The starting design is a 94-residue minibinder, two helices joined by a loop, set against a LOB domain-containing protein from rosids. Its first helix runs along the target's long C-terminal helix and onto the neighboring helical domain, and its second returns along the same long helix. All structures and binding effects described here are computed rather than measured.

Target: MSGNCSPCASCKLLRRRCSQNCLFAPYFPANDLHKFAMVHKVFGCKNLTKMLKDVPVEKREDVVKSLVYEANARVRNPVYGCVGIISNLEIQVSELQTQLAVAQTEILTMKMQQAFTFNNGDISP

Starting design: MSDEELEKRLEKRIKKAKKIKRKLKKLFELPPKFIKIARFTAKWEFENVKNGDDDFPFPSEKRLSPEAIVDAYFLFESLVARFKSLRESLFEDF

In silico complex, binder last:
Amino acid sequence: MSGNCSPCASCKLLRRRCSQNCLFAPYFPANDLHKFAMVHKVFGCKNLTKMLKDVPVEKREDVVKSLVYEANARVRNPVYGCVGIISNLEIQVSELQTQLAVAQTEILTMKMQQAFTFNNGDISP
Amino acid sequence: MSDEELEKRLEKRIKKAKKIKRKLKKLFELPPKFIKIARFTAKWEFENVKNGDDDFPFPSEKRLSPEAIVDAYFLFESLVARFKSLRESLFEDF
Repeated sequence: MSGNCSPCASCKLLRRRCSQNCLFAPYFPANDLHKFAMVHKVFGCKNLTKMLKDVPVEKREDVVKSLVYEANARVRNPVYGCVGIISNLEIQVSELQTQLAVAQTEILTMKMQQAFTFNNGDISP
Repeated sequence: MSDEELEKRLEKRIKKAKKIKRKLKKLFELPPKFIKIARFTAKWEFENVKNGDDDFPFPSEKRLSPEAIVDAYFLFESLVARFKSLRESLFEDF
């Protein structure tokens, strides 16, 4: 547990003293200023604080990873962020699902034709 | 159509269906982190838009519209439902 002498990336960027109870220190070490700068630019300190405090401590690392990913997505797509990625995945799933259903129907039809041809050739008197 | 020709066409269609199944399985191999990330952000922002919390501002230059947030929430639930439905189909033999 670090003392007040080693500010984390958030406190360094915000120019404030980093206490032992700093909310961001576990997730934004001093050597990765760019990660915090990006997340801070997209969400702001108030929103980040509320988001982290709204979840149990054991889930906060996953939340930070989630916010870093969304911040990156919004930098590349300011209007949609991850919504654009989700929409594209939904479209891909829908298209492939339709193609599979068509292919499966065609296979079933051809197997029925194959069975009909075989049975006609095997008809006993 | 001859029995040999029908057999060749059937094999071609089975190969195509297997290729489609592999593409779908690859989409399921996308990191669960991505789906978890999209669900958390969309749900959290949707609840804040729904409750009208004006004290929770995102910077205006990076704010998703309320419509995009609502779309993300419902698109995510649609995607999850479709993946559940596809799981049985992906493991059936021809």

The L24W variant shows far poorer predicted binding than the starting design. Binder Leu24, in the first helix, rests against target Leu96, but with tryptophan there the binder finds no reliable placement. The large ring probably cannot fit between the helices, and leucine stays.

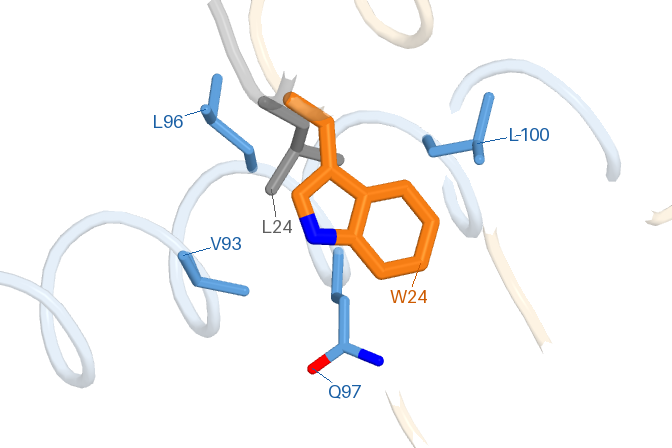
L24W, with the old side chain gray, the new one orange, and target Val93, Leu96, Gln97 and Leu100 blue. Here and below, any dashes link polar atoms that lie close in one sampled model; the text goes by what most predictions agree on, which may be fewer bonds.

Carrying I20V/L79F, the binder is predicted to be weaker than the starting design. Its Ile20 meets target Leu96, Gln99 and Leu100, while its Leu79, on the second helix, meets target Leu89 and Glu90. The variant's position is uncertain, and either shrinking the first side chain or enlarging the second could be responsible.

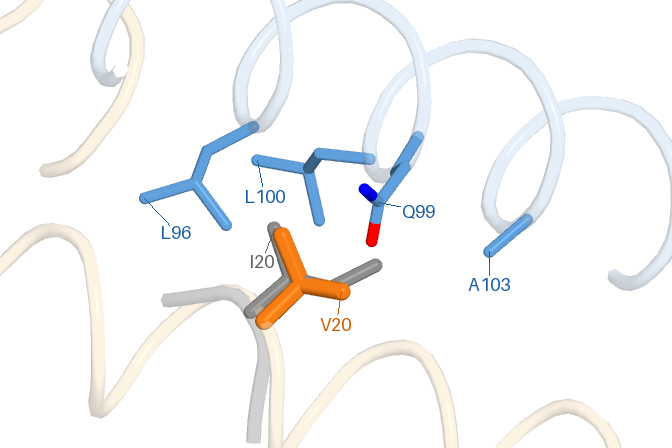
I20V beside target Leu96, Gln99, Leu100 and Ala103.

Introducing E61Q/L79D into the starting design is expected to lower binding. Binder Glu61, in the loop, only grazes target Pro78, whereas aspartate at binder position 79 would replace a nonpolar contact with a negative charge near target Glu90. Repulsion is plausible, but the changes are not separated and no dependable arrangement emerges.

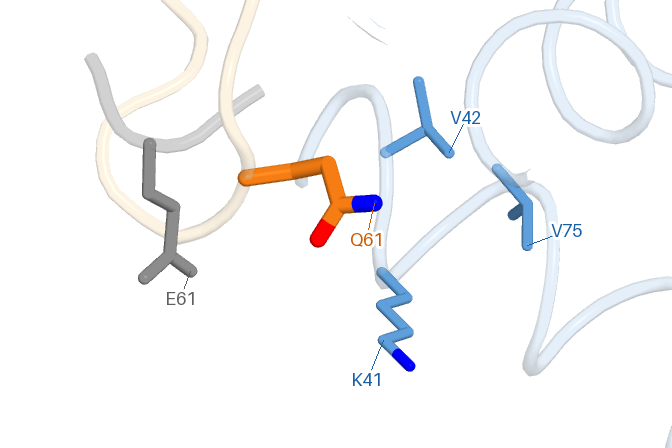
E61Q near target Lys41, Val42 and Val75.

Against the target, the L24F/L86Q form is predicted to perform far worse than the starting design. The original leucines touch target Leu96 and Gln97, respectively, and their replacements cannot be placed with confidence. A ring at position 24 may again crowd the interface, although L86Q could contribute.

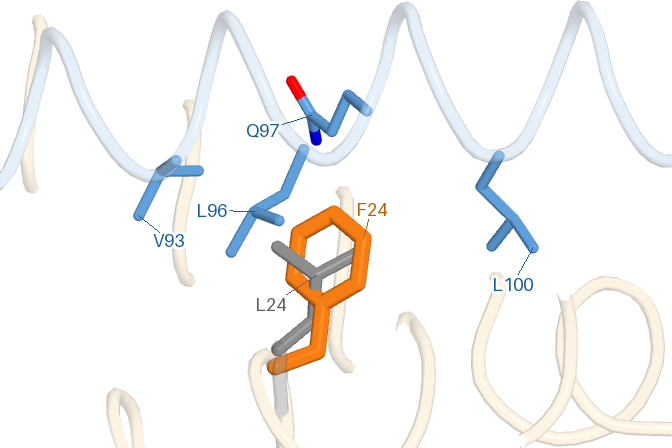
L24F among target Val93, Leu96, Gln97 and Leu100.

The K23E variant shows essentially unchanged predicted binding. Lysine and glutamate at this first-helix position both lean on target Leu96, suggesting that the contact uses the side chain's carbon stem, whatever the charge at its tip. The starting design remains the best design so far.

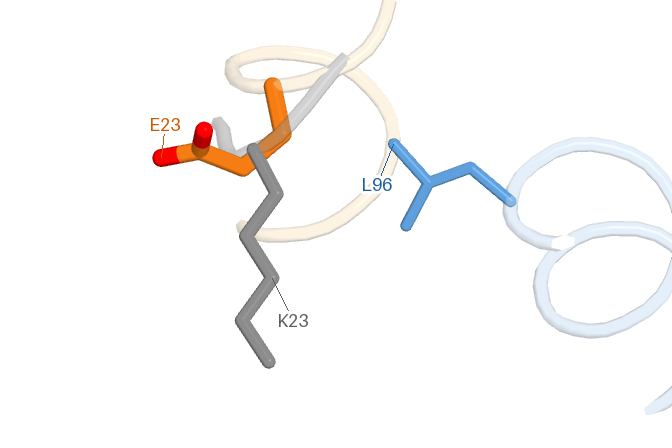
K23E next to target Leu96.

Carrying L10W, the binder is modelled as weaker than the best design so far. Leu10, early in its first helix, nestles among target Ile107, Met110 and Lys111. Tryptophan loses Ile107, and nearby, binder Leu6 leaves target Gln113 while binder Glu7 loses its hydrogen bond to target Gln114. The extra bulk seems to pry this end loose.

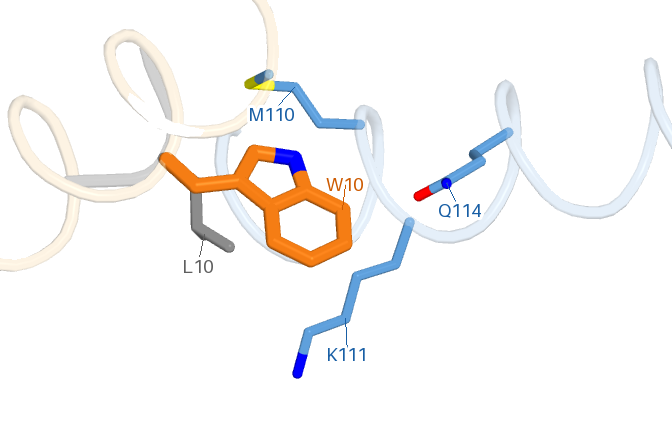
L10W with target Met110, Lys111 and Gln114, the old binder superimposed on the new pose.

Introducing L10V/L24F is expected to lower binding sharply. It replaces the binder leucines facing target Ile107 and Leu96, and leaves no trustworthy pose to inspect. The result echoes the earlier variant with Phe24, though the share owed to valine is unknown.

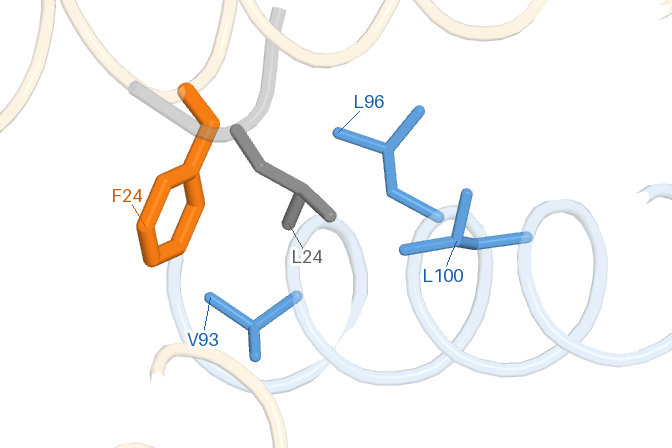
L24F with target Val93, Leu96 and Leu100, the variant superimposed on the earlier design's pose.

The L24V form is predicted to perform far worse than the best design so far, still the starting design. With a shorter side chain opposite target Leu96, the binder again has no settled position. Since both smaller and larger residues do badly, the site appears to need leucine's particular reach and shape.

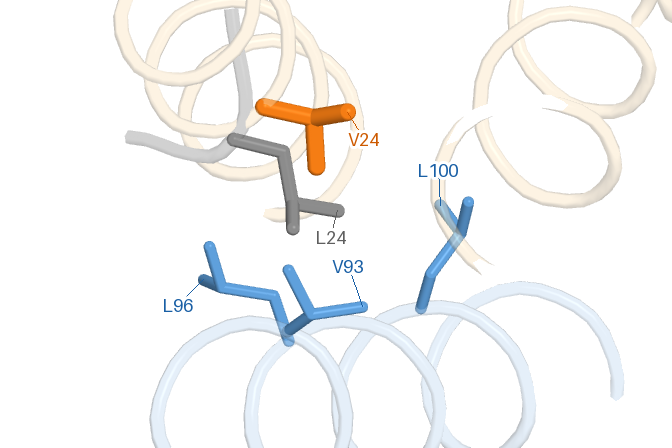
L24V facing target Val93, Leu96 and Leu100.

The L30K/F34V variant shows better predicted binding. In the binder's first helix, Lys30 gives up leucine's contact with target Leu89, while Val34 keeps phenylalanine's contacts with target Tyr69 and Ile85 and adds Ile86. Binder Phe28, Ile35 and Ala38 now reach target Val93, Ile86 and Cys82, respectively. Less bulk may let the helices settle closer, though neither change is tested alone. Both are carried forward.

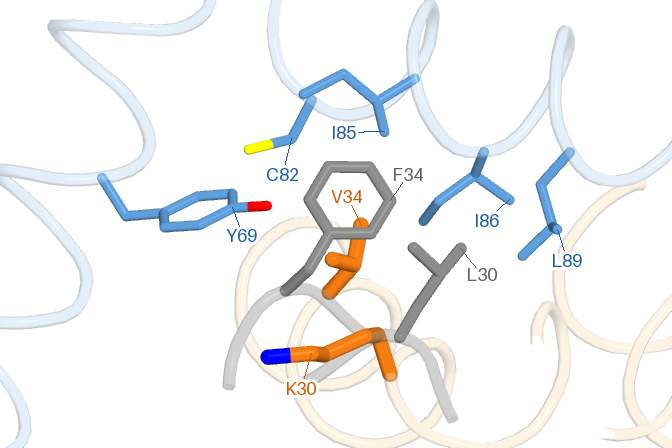
L30K/F34V with target Tyr69, Cys82, Ile85, Ile86 and Leu89.

Carrying D55S/F58Y, the binder is predicted to be no different from this new best design. Its loop position 55 only brushes target Lys46 and Asn47 either way. Binder Phe58 has no lasting contact, whereas tyrosine lies against target Val42 and Phe43 and hydrogen-bonds to Arg74. The contacts do not explain the lack of gain, and the pair is dropped.

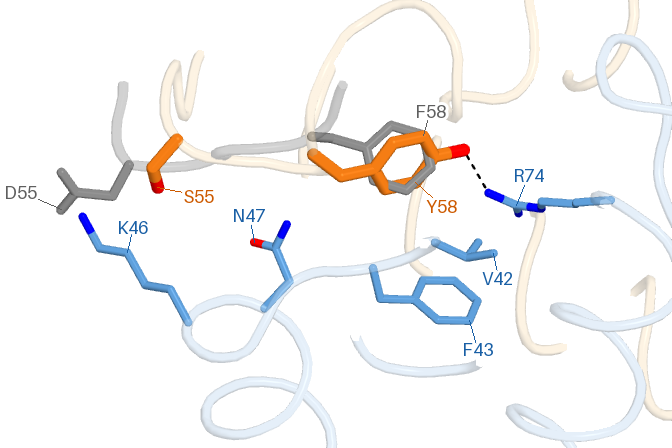
D55S/F58Y with target Val42, Phe43, Lys46, Asn47 and Arg74.

Introducing P31L is expected to raise binding greatly. Binder Pro31 hardly reaches target Leu89, but leucine packs against it. Proline also lacks the backbone hydrogen that a helix uses for bonding, so leucine may both steady the first helix and bury more nonpolar surface. Farther away, binder Glu45 and Arg63 engage target Phe43, and binder Phe58 meets target Leu14, while contacts with target Tyr80 and Val83 are lost. P31L is kept.

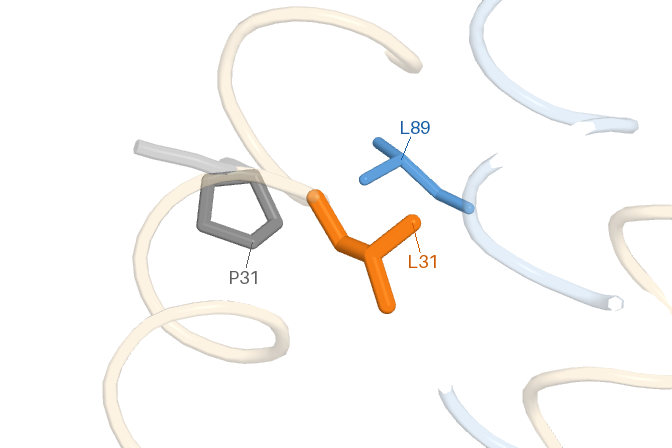
P31L beside target Leu89.

Against the target, the K62S/D93L form is predicted to perform better than the best design so far. In the binder's loop, Ser62 trades lysine's backbone hydrogen bond with target Lys41 for packing against Lys41 and Val42. At the end of the second helix, binder Asp93 has no stable partner, but leucine reaches target Leu100, plausibly extending the hydrophobic seam. Binder Leu31 also gains target Ile86 and Glu90, although hydrogen bonds to target Glu70 and Phe43 disappear. Either change could account for the gain, and both are kept.

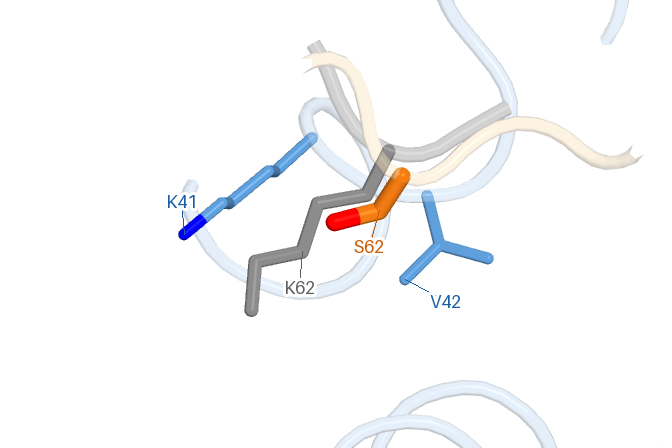
K62S with target Lys41 and Val42.

The L24Y/F76P variant shows far poorer predicted binding. Binder Leu24 by now touches target Val93 and Leu96, and tyrosine retains only Leu96. Binder Phe76 covers target Val83 and Ile86, whereas proline holds neither and may kink the second helix. The whole binder shifts, losing its hydrogen bond to target Gln114. Both changes are suspect, and neither is kept.

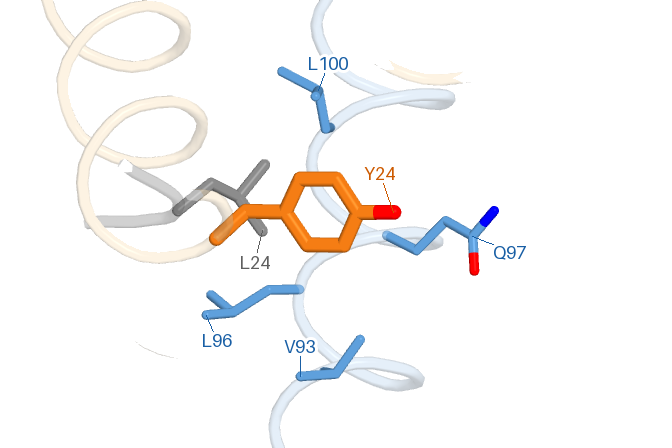
L24Y among target Val93, Leu96, Gln97 and Leu100.

Carrying W44M, the binder is modelled as weaker than the best design so far. Trp44, late in its first helix, spreads across target Asn47, Lys50 and Met51 and hydrogen-bonds to Asp54. Methionine keeps only Met51, probably because it offers neither a broad ring nor a hydrogen-bond donor. Binder Leu31 also loses contacts, and tryptophan stays.

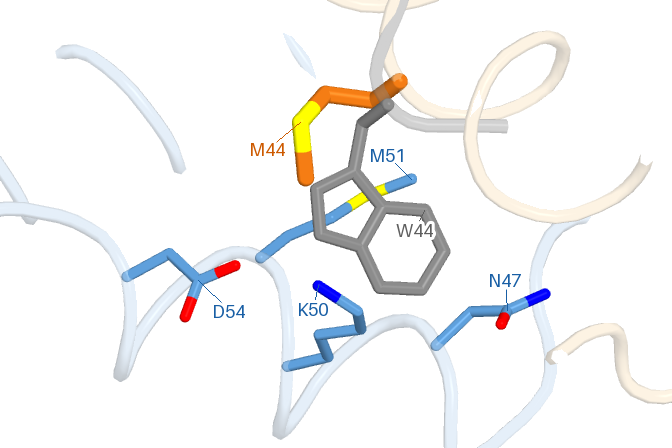
W44M with target Asn47, Lys50, Met51 and Asp54.

Introducing R63Q is expected to leave binding intact. Arg63 in the binder's loop lies against target Phe43, while glutamine merely skims target Val42. The arginine contact therefore seems dispensable, but the change brings no advantage and is not adopted.

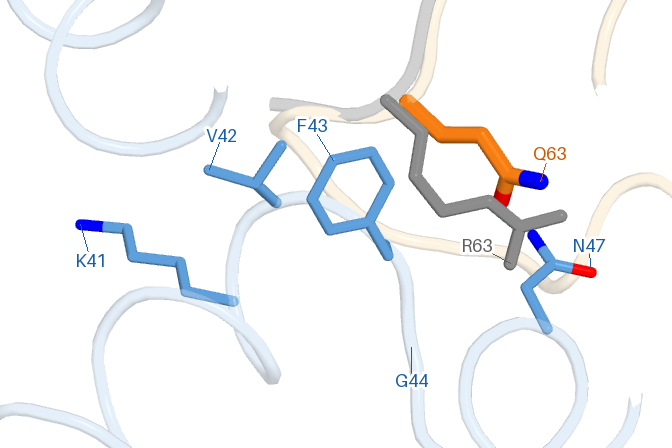
R63Q near target Lys41, Val42, Phe43, Gly44 and Asn47.

The F40Y/D71S form is predicted to perform on a par with the best design so far. Binder Tyr40 preserves phenylalanine's contacts with target Met51, Val55 and Val63 and adds a hydrogen bond to the Met51 backbone. On the binder's second helix, Ser71 hydrogen-bonds to target Tyr80, which aspartate scarcely reaches. These bonds may only repay the cost of taking polar groups out of water, and the pair is left out.

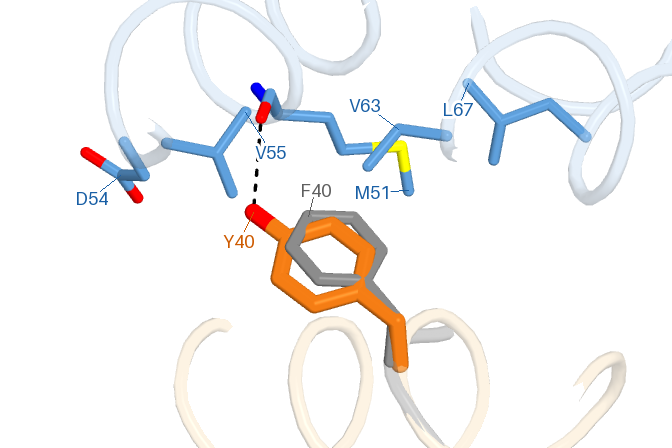
F40Y with target Met51, Asp54, Val55, Val63 and Leu67.

The best design overall carries L30K/P31L/F34V/K62S/D93L. It has a confidently modelled interface and is predicted to bind far better than the start.

Final design: MSDEELEKRLEKRIKKAKKIKRKLKKLFEKLPKVIKIARFTAKWEFENVKNGDDDFPFPSESRLSPEAIVDAYFLFESLVARFKSLRESLFELF

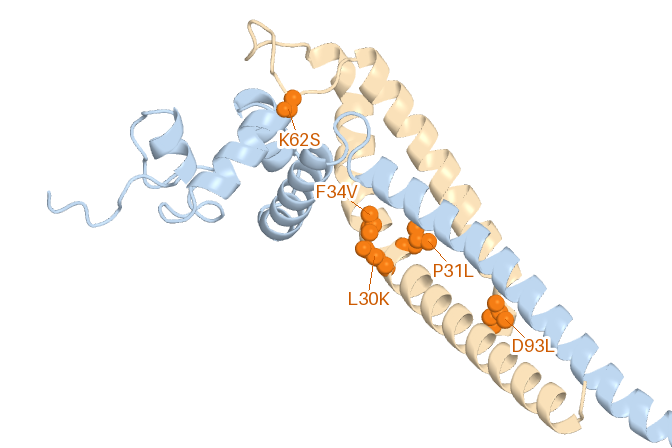
The final complex, with the target pale blue, the binder pale orange, and side chains that differ from the start as orange spheres.

For this target, the predictions favor closely fitted nonpolar side chains along its long helix, from Ile85 to Met110. On the binder, that means leucine at 24 opposite target Val93 and Leu96, leucine rather than proline at 31 opposite target Leu89, and leucine at 10 opposite target Ile107. Binder position 44 favors tryptophan, which both covers target Met51 and bonds to Asp54. Binder Lys30 with Val34, and Ser62 with Leu93, are favored as pairs.

The predictions argue against aromatic residues or valine at binder position 24 and tryptophan at 10, and, less certainly, against aspartate or phenylalanine at 79 and proline at 76. Reversing the charge at 23 or adding hydrogen bonds from 40, 58 and 71 brings no evident computed benefit in the combinations tried.